The nanobody covered a surface of a tetrapod transglutaminase C-terminal domain-containing protein where exposed hydrophobic strand residues lay among acidic side chains. All structures and binding outcomes described here came from computational prediction, and none was tested experimentally.

Target sequence: MGEPKQQRKLVAEISLKNPLSEPLTDCCFTVEGAGLIDGLVLKELDGPVEPGQDAKVRMDLMPQLSGLRKLVVNFESDRLKGVKGFKNIIIAPPPK

Starting nanobody: EVQLVESGGGLVQPGGSLRLSCTASGMIYGPYARGWYRQAPGNQRELAATIYSDGRTKYADSVKGRFTISRDKNTVYLQMNSLKPEDTAVYYCHLEILRRRRPDLNYWGQGTQVTVSS

Co-folded model of the target and the binder:
Amino acid sequence: MGEPKQQRKLVAEISLKNPLSEPLTDCCFTVEGAGLIDGLVLKELDGPVEPGQDAKVRMDLMPQLSGLRKLVVNFESDRLKGVKGFKNIIIAPPPK
Amino acid sequence: EVQLVESGGGLVQPGGSLRLSCTASGMIYGPYARGWYRQAPGNQRELAATIYSDGRTKYADSVKGRFTISRDKNTVYLQMNSLKPEDTAVYYCHLEILRRRRPDLNYWGQGTQVTVSS
């Protein structure tokens, strides 16, 4: 057997403030991040996001590469579609 | 963005076997359907086989008992046995991310030719 990969968990909170004067419903985040998560994570919200409130989701990151990494987030809802964001995260190399 | 990499097509005699594979660029964390559609010249694209994230499978009537879909991590496989000339088509790998309240997300491979001829 090969050696198991050491996994270091980080929790990311992703949020988007509703900029409209109407509630957002059917909110959905799609999150990707090469070297931070092993694939694509879908997060769906159950309730509406009222004007001025934040759509929030949390997820575990599993960094697999060190250095500067990017978390790419797409947001959709009934009224606000195609909102794209990203966050740069610096991952320290493993100790010696 | 999810990318799908296909392999395994080719030319085979009737009664032969081929195994197609389709690897996604990473795991899909959420409900999904993965599989193959096929399109013969002059026809519309039709479902051949699907495997869902919960393990359920679905097959077109024309391939039941001959084709088997399976998965391992981010790769799905289509084992095609007892191939017939009617199975000749371009086979397209398909990924559908299922969403409760939004339209599903669809991803397609570029297609792999399977030719069954005597």
């Amino acid at each position: 057997m090969g050696e198991p990969k050491q996994q270091r968990k980080l929790v990311a909170e992703i949020s988007l403030k509703n900029p409209l004067s109407e509630p957002l419903t059917d909110c959905c985040f799609t999150v990707e991040g090469a070297g931070l998560i092993d694939g694509l994570v879908l997060k769906e919200l159950d309730g509406p996001v009222e004007p001025g409130q934040d759509a929030k989701v949390r997820m575990d990151l599993m960094p697999q590469l060190s250095g500067l990494r990017k978390l790419v987030v797409n947001f959709e809802s009934d009224r606000l579609k195609g909102v794209k964001g990203f966050k740069n995260i610096i991952i320290a190399p493993p100790p010696k | 963005e999810v990318q799908l990499v296909e392999s395994g097509g080719g030319l085979v005699q009737p009664g032969g076997s081929l195994r197609l594979s389709c690897t996604a660029s990473g795991m899909i964390y959420g409900p999904y359907a993965r599989g193959w559609y096929r399109q013969a010249p002059g026809n519309q694209r039709e479902l051949a086989a699907t495997i869902y994230s919960d393990g359920r499978t679905k097959y077109a009537d024309s391939v039941k008992g001959r084709f088997t879909i399976s998965r391992d991590k981010n790769t799905v496989y289509l084992q095609m046995n007892s191939l017939k000339p009617e199975d000749t088509a371009v086979y397209y790998c398909h990924l559908e991310i299922l969403r409760r309240r939004r339209p599903d997300l669809n991803y397609w491979g570029q297609g792999t030719q399977v030719t069954v001829s005597s």

Residues were numbered sequentially along each chain, without an antibody numbering scheme. In the starting model, the binder's CDR1 ran along a target strand, with Met27 and Tyr29 hydrogen bonding, backbone to backbone, to target Asp38, Leu40 and Leu42. CDR3 presented Arg99 through Arg102 to an acidic patch formed by target Asp26, Glu44, Asp46 and Glu76. Every edit was made in the binder, and each variant was compared with the template, the best design up to that point.

## Variant 1: positions 29, 97 and 105

Tyr29→Arg/Ile97→Tyr/Leu105→Ile was predicted to weaken binding. In the template, CDR1 Tyr29 lay against target Leu40 and Val41, CDR3 Ile97 also met Leu40, and Leu105 grazed target Thr30. A charged arginine may have suited this hydrophobic strand poorly, but the variant could not be placed reliably, and no edit could be singled out.

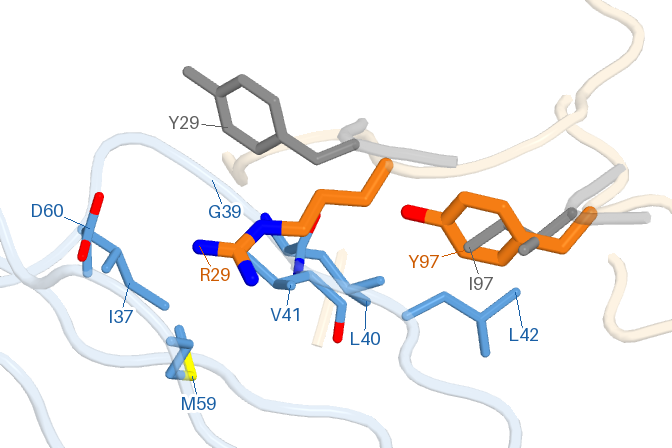
Tyr29→Arg/Ile97→Tyr laid onto the template's pose near target Leu40, Val41 and Leu42, with old side chains gray, new ones orange and target residues blue. Each close-up shows one of several predicted models, with close polar atoms joined by dashes; the text goes by what most predictions agree on, which may be fewer bonds.

## Variant 2: positions 29 and 101

Tyr29→Ser/Arg101→Phe was inferior by the score. Serine lacked the ring that had covered target Leu40 and Val41, while phenylalanine removed a CDR3 positive charge beside target Asp26. Either loss could have mattered, and the uncertain pose did not distinguish them.

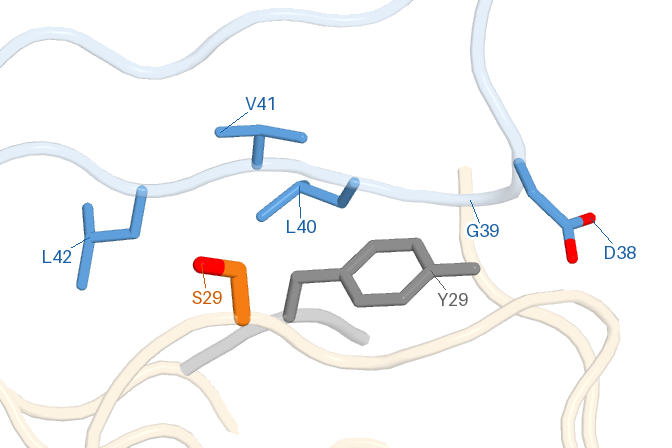
Tyr29→Ser beside target Asp38, Leu40 and Val41.

## Variant 3: positions 26, 102 and 107

With Gly26→Ser/Arg102→Ala/Tyr107→Asp, predicted binding weakened. The binder's Arg102 had rested on target Asp26, formed a salt bridge with Glu76 and hydrogen bonded to the Ser77 backbone, all interactions that a methyl group could hardly replace. Binder Gly26 and Tyr107 had been marginal contacts, although the new aspartate added negative charge against an acidic target. No dependable pose emerged.

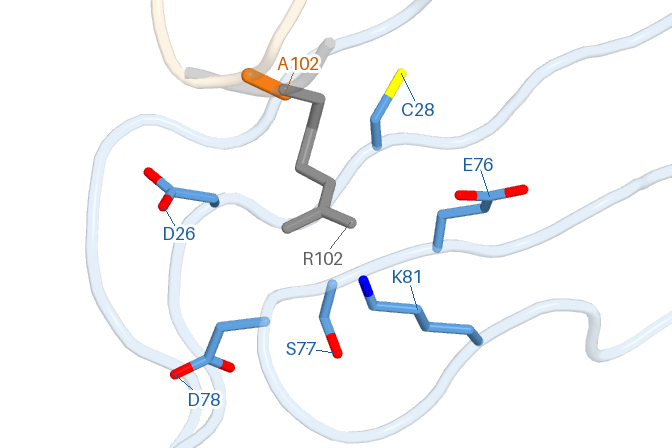
Arg102→Ala near target Asp26, Glu76 and Ser77.

## Variant 4: positions 99 and 102

Arg99→Lys/Arg102→Leu scored as inferior to the template. Both CDR3 arginines had formed salt bridges with target Glu76, and Arg99 had also leaned on target Leu42. The variant retained only a lysine to pair with that glutamate, which may have been insufficient, though its placement was too uncertain to tell.

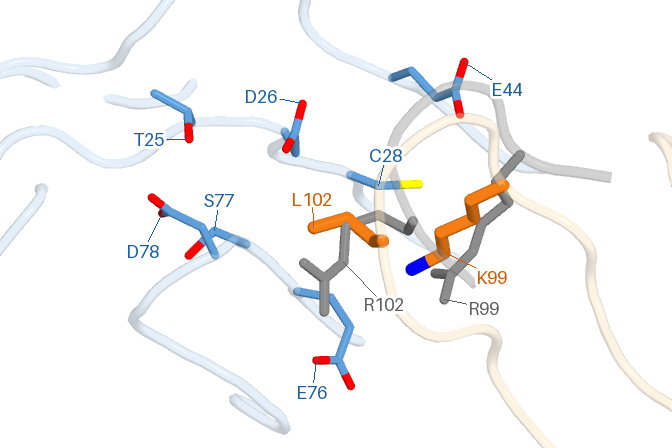
Arg99→Lys/Arg102→Leu near target Asp26, Cys28 and Glu76.

## Variant 5: positions 26, 99 and 102

Weaker binding was predicted for Gly26→Ile/Arg99→Glu/Arg102→Ser. The edits removed both binder arginines paired with target Glu76 and put a like charge in place of one. They also added bulk to CDR1 near target Asp38 and Gly39. Repulsion was a plausible cause, but the model offered no trustworthy complex to confirm it.

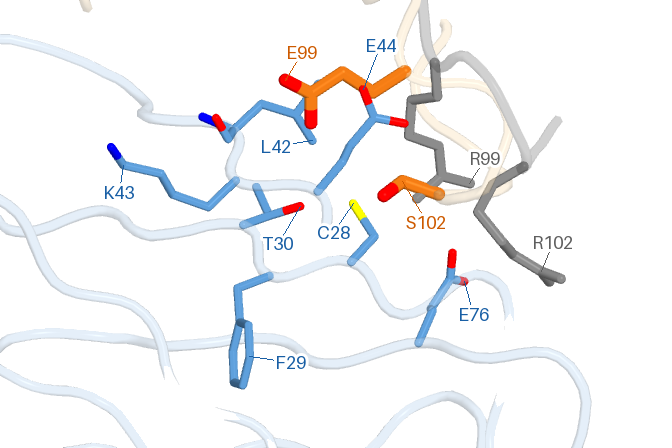
Arg99→Glu/Arg102→Ser laid onto the template's pose near target Leu42, Glu44 and Glu76.

## Variant 6: positions 29 and 100

Tyr29→Asp/Arg100→Asp lowered the predicted binding strength. The binder's Arg100 had formed salt bridges with target Glu44 and Asp46, which an aspartate would be expected to repel. The other aspartate replaced a ring lying on the target's hydrophobic strand. Both edits seemed chemically mismatched, and the binding mode remained unresolved.

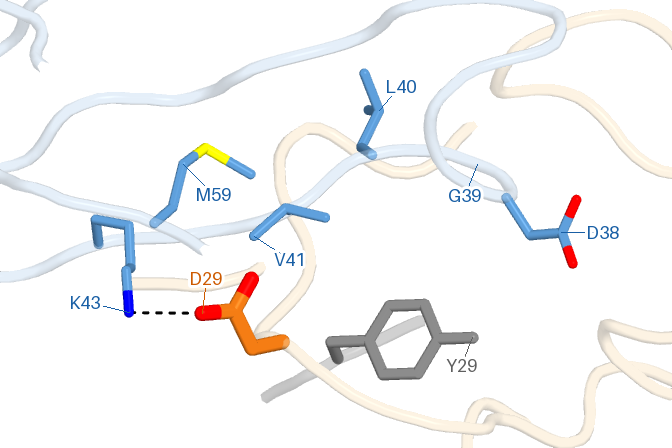
Tyr29→Asp beside target Asp38, Leu40 and Val41.

## Variant 7: positions 34 and 102

Arg34→Met/Arg102→Leu was predicted to strengthen binding and became the template. Binder Leu102 packed against target Asp26 and Glu76, giving up the arginine's salt bridge and hydrogen bond but also its proximity to the like-charged target Lys81. CDR1 position 34 made no stable target contact with either side chain.

Relief of repulsion may have helped. However, the same leucine had appeared in the inferior variant 4, so the accompanying edit evidently mattered, and the gain belonged to the pair.

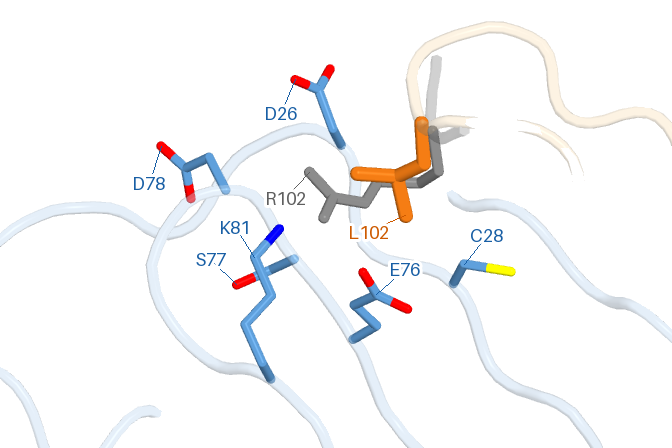
Arg102→Leu among target Asp26, Glu76 and Lys81.

## Variant 8: position 101

Arg101→Leu was far inferior by the score. In the new template, binder Arg101 both packed against target Asp26 and formed a salt bridge with it. Leucine offered that carboxylate neither charge nor a hydrogen bond donor, and the complex could no longer be modelled with confidence. As a single edit, it suggested that hydrophobic bulk alone was inadequate here.

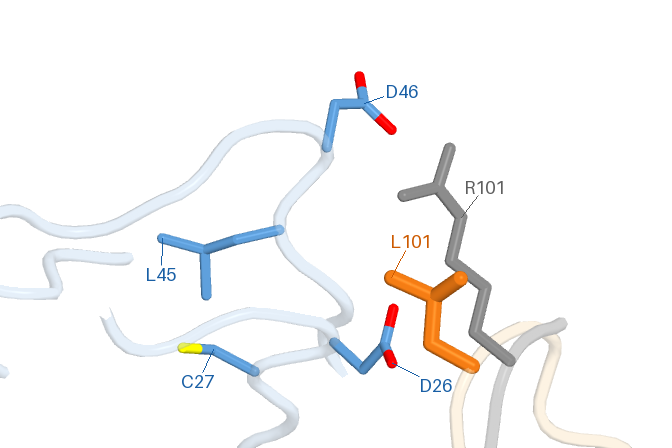
Arg101→Leu laid onto the template's pose near target Asp26 and Asp46.

## Variant 9: position 30

Stronger binding was predicted for Gly30→Ala, which was carried forward. The CDR1 glycine had made no persistent target contact, whereas the alanine packed against target Leu42. Its methyl group probably extended the hydrophobic contact along the strand, and it may also have made the loop less flexible.

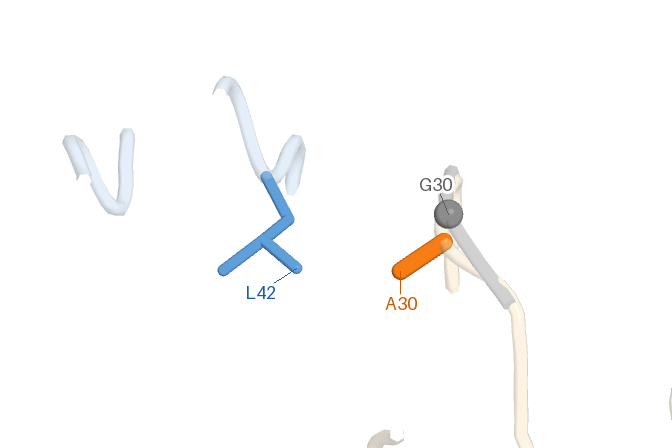
Gly30→Ala beside target Leu42.

## Variant 10: position 101

Arg101→His left predicted binding essentially unchanged, and the template kept its arginine. Histidine still lay against target Asp26 but formed no salt bridge. A full ion pair therefore appeared dispensable, perhaps because a polar ring capable of taking up a proton was a better neighbour for the carboxylate than leucine had been.

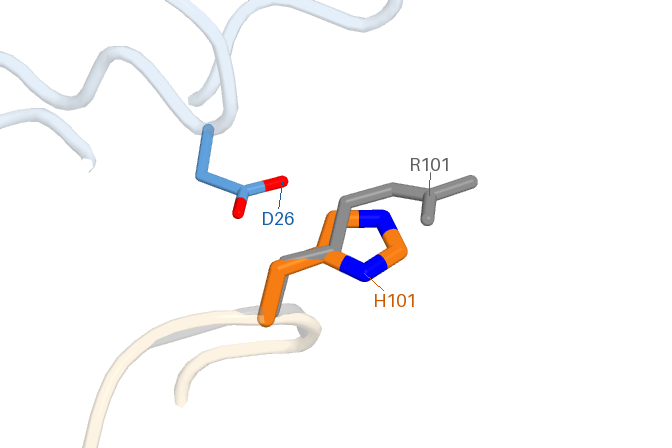
Arg101→His beside target Asp26.

## Variant 11: positions 26 and 98

Gly26→His/Leu98→Asn was predicted to weaken binding greatly. Binder His26 gained a hydrogen bond to target Glu32 and packed against Glu32, Gly39 and Leu40, while Asn98, like the leucine, only brushed target Leu42.

Elsewhere, binder Tyr29 gained contact with target Gly39 but lost its backbone pairing with Leu42. Binder Met27 lost its pairing with target Asp38, and Ile97 left target Leu40. The new contacts seemed to have come at the expense of the strand alignment, although either edit could have disturbed it.

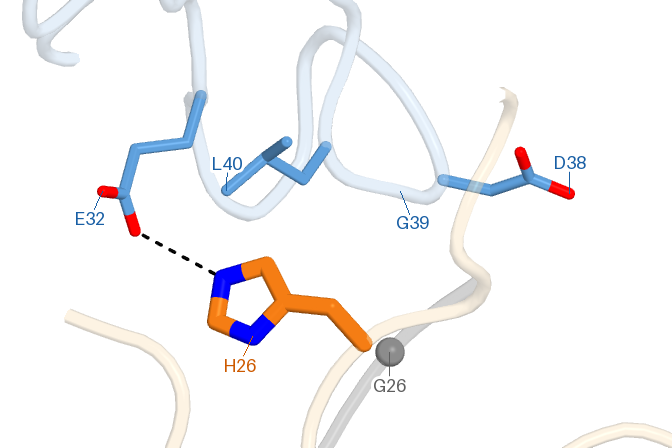
Gly26→His near target Glu32, Gly39 and Leu40.

## Variant 12: positions 29, 31 and 102

By the score, Tyr29→Phe/Pro31→Arg/Leu102→Arg was much inferior. Binder Phe29 kept the backbone pairing and the packing on target Leu40 and Val41, but it lost the hydrogen bond and packing with Asp38 and touched Ile37 instead. Position 31 made no lasting target contact before or after. The restored Arg102 again approached target Lys81, without recovering its salt bridge to Glu76. The missing hydroxyl, the repulsion or a looser CDR1 without proline could each have contributed.

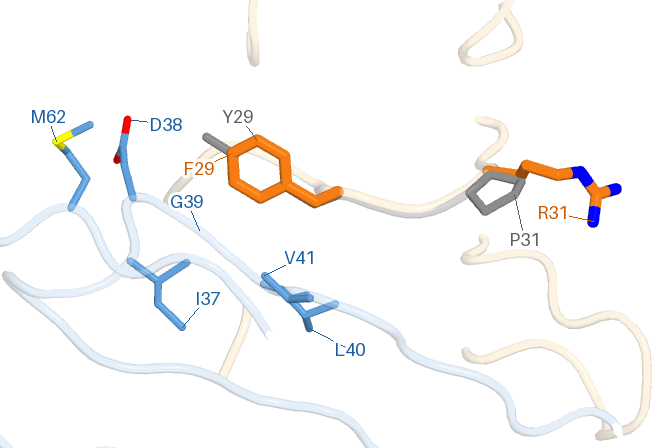
Tyr29→Phe/Pro31→Arg near target Ile37, Asp38, Leu40 and Val41.

## Variant 13: positions 28, 101 and 102

A large loss of binding was predicted for Ile28→Trp/Arg101→Tyr/Leu102→His. Binder Ile28 had only skimmed target Leu40, whereas Arg101 had paired with target Asp26 and Leu102 had rested on Asp26 and Glu76. The three rings may have crowded the interface, and tyrosine supplied no positive charge, but no credible pose was available to test either explanation.

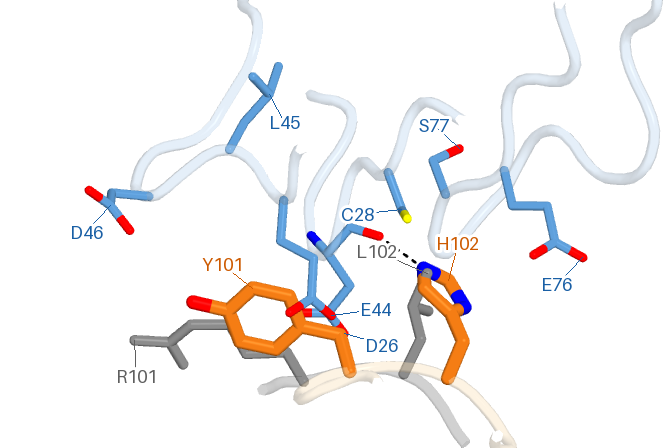
Arg101→Tyr/Leu102→His near target Asp26, Glu44 and Glu76.

## Variant 14: positions 30 and 102

Ala30→Ser/Leu102→Arg proved far inferior by the score. Serine put a hydroxyl where the binder's alanine had met target Leu42, and arginine restored a charge that had previously lain near target Lys81. The pose was uncertain. Together with variant 12, the result was consistent with a preference for leucine at position 102 in this template, though neither variant isolated it.

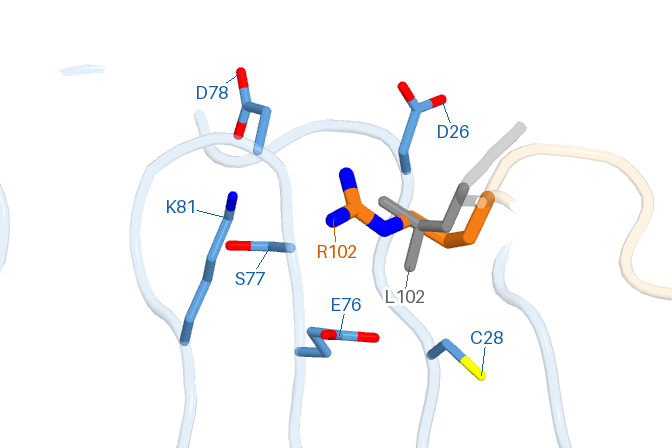
Leu102→Arg near target Asp26, Glu76 and Lys81.

## Variant 15: position 100

Arg100→Pro sharply weakened predicted binding. Besides its salt bridges with target Glu44 and Asp46, the binder's arginine had packed against Glu44 and hydrogen bonded to it through its own backbone. Proline had neither a charge nor an amide hydrogen, and it would also have constrained CDR3. These changes together probably explained why no reliable complex was obtained.

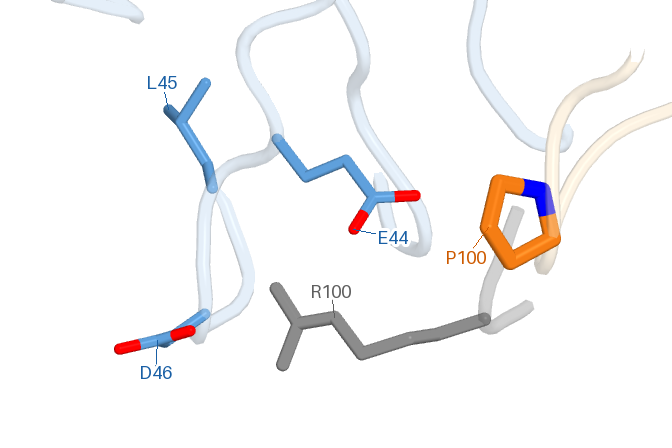
Arg100→Pro beside target Glu44, Leu45 and Asp46.

## Variant 16: positions 99 and 105

Much weaker binding was predicted for Arg99→Lys/Leu105→Met. Binder Lys99 retained the salt bridge to target Glu76 and packed against Cys28 and Leu42, while Met105 remained at the fringe of target Thr30. Binder Leu102 gained contact with target Ser77, and Tyr29 lost its packing on target Asp38. These small shifts did not explain so large a loss, although both variants containing Lys99 had now been inferior.

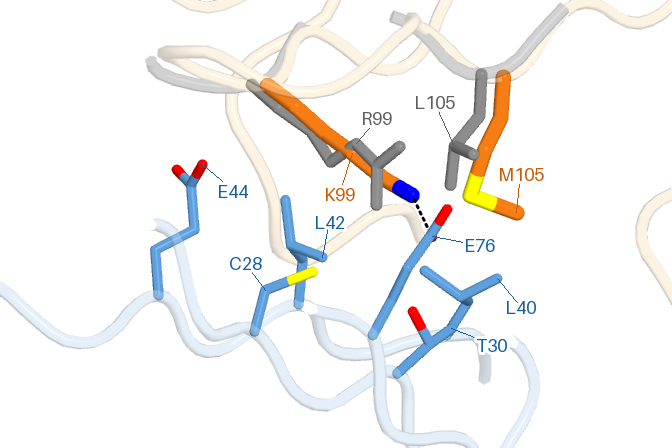
Arg99→Lys/Leu105→Met near target Cys28, Thr30, Leu42 and Glu76.

## Variant 17: positions 98, 104 and 107

Leu98→Ile/Asp104→Ser/Tyr107→His was superior by the score and became the template. All three edits lay in CDR3. Ile98 remained in marginal contact with target Leu42, position 104 still had no stable target partner, and His107 lost the tyrosine's faint contact with target Leu40. Direct contacts did not account for the gain. Removing a negative charge or reshaping the loop might have helped, but the edits were not separated.

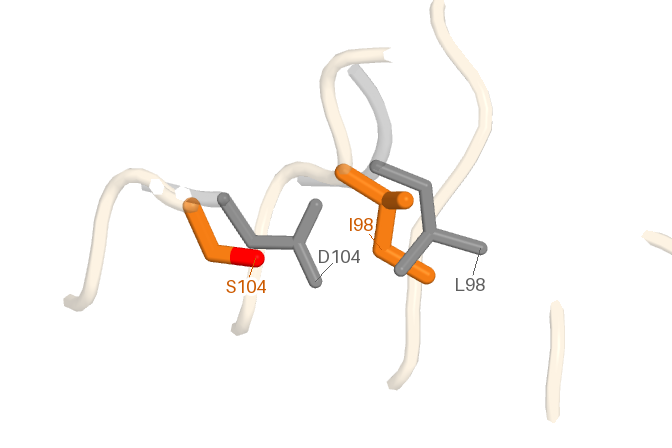
Leu98→Ile/Asp104→Ser, with no target residue close enough to be drawn.

## Variant 18: position 101

Arg101→Leu, made in the updated template, was predicted to weaken binding and was not retained. This time the leucine could be seen lying against target Asp26, without the arginine's salt bridge. The penalty was smaller than in variant 8. Because histidine had been tolerated without that bridge, the likelier problem was a purely nonpolar side chain against the carboxylate.

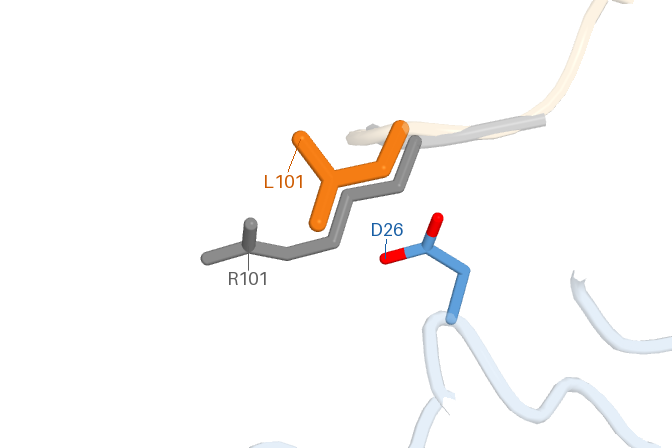
Arg101→Leu beside target Asp26.

## The final design and the target's preferences

Variant 17 was the best design overall, carrying Gly30→Ala/Arg34→Met/Leu98→Ile/Arg102→Leu/Asp104→Ser/Tyr107→His relative to the start. It was far superior to the starting nanobody by the score, although its interface was predicted with only moderate confidence.

Final nanobody: EVQLVESGGGLVQPGGSLRLSCTASGMIYAPYAMGWYRQAPGNQRELAATIYSDGRTKYADSVKGRFTISRDKNTVYLQMNSLKPEDTAVYYCHLEIIRRRLPSLNHWGQGTQVTVSS

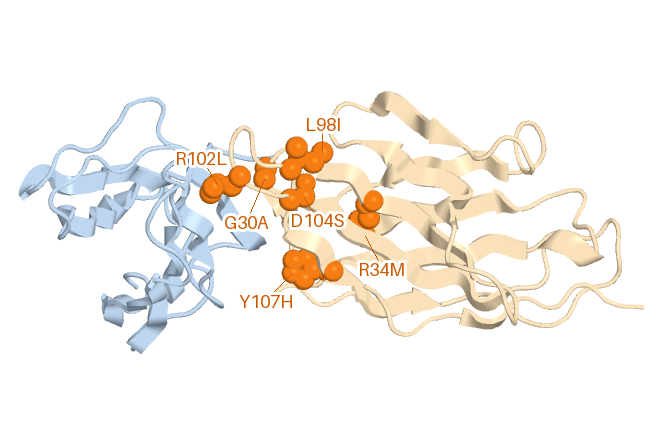
The whole final complex, with the target pale blue, the binder pale orange and the side chains that differ from the start as orange spheres.

Along the target strand, the predictions favored a CDR1 whose Met27 and Tyr29 kept their backbone pairing with target Asp38, Leu40 and Leu42. Tyrosine at binder position 29 supplied both a ring for the hydrophobic surface and a hydrogen bond to Asp38, although it was never replaced alone. A small nonpolar Ala30 suited target Leu42, and Ile97 in CDR3 covered target Leu40.

At the acidic patch, the predictions favored binder Arg99 facing target Glu76, Arg100 facing Glu44 and Asp46, and arginine or histidine at position 101 facing Asp26. Positive charge was not preferred everywhere, since the best designs carried leucine at position 102, near target Lys81. The clearest edits to avoid were proline at binder position 100 and leucine at 101. Combined edits also argued, less directly, against acidic residues at positions 99 and 100, lysine at 99, small or charged residues at 29, and added bulk at 26 that might disturb the strand pairing.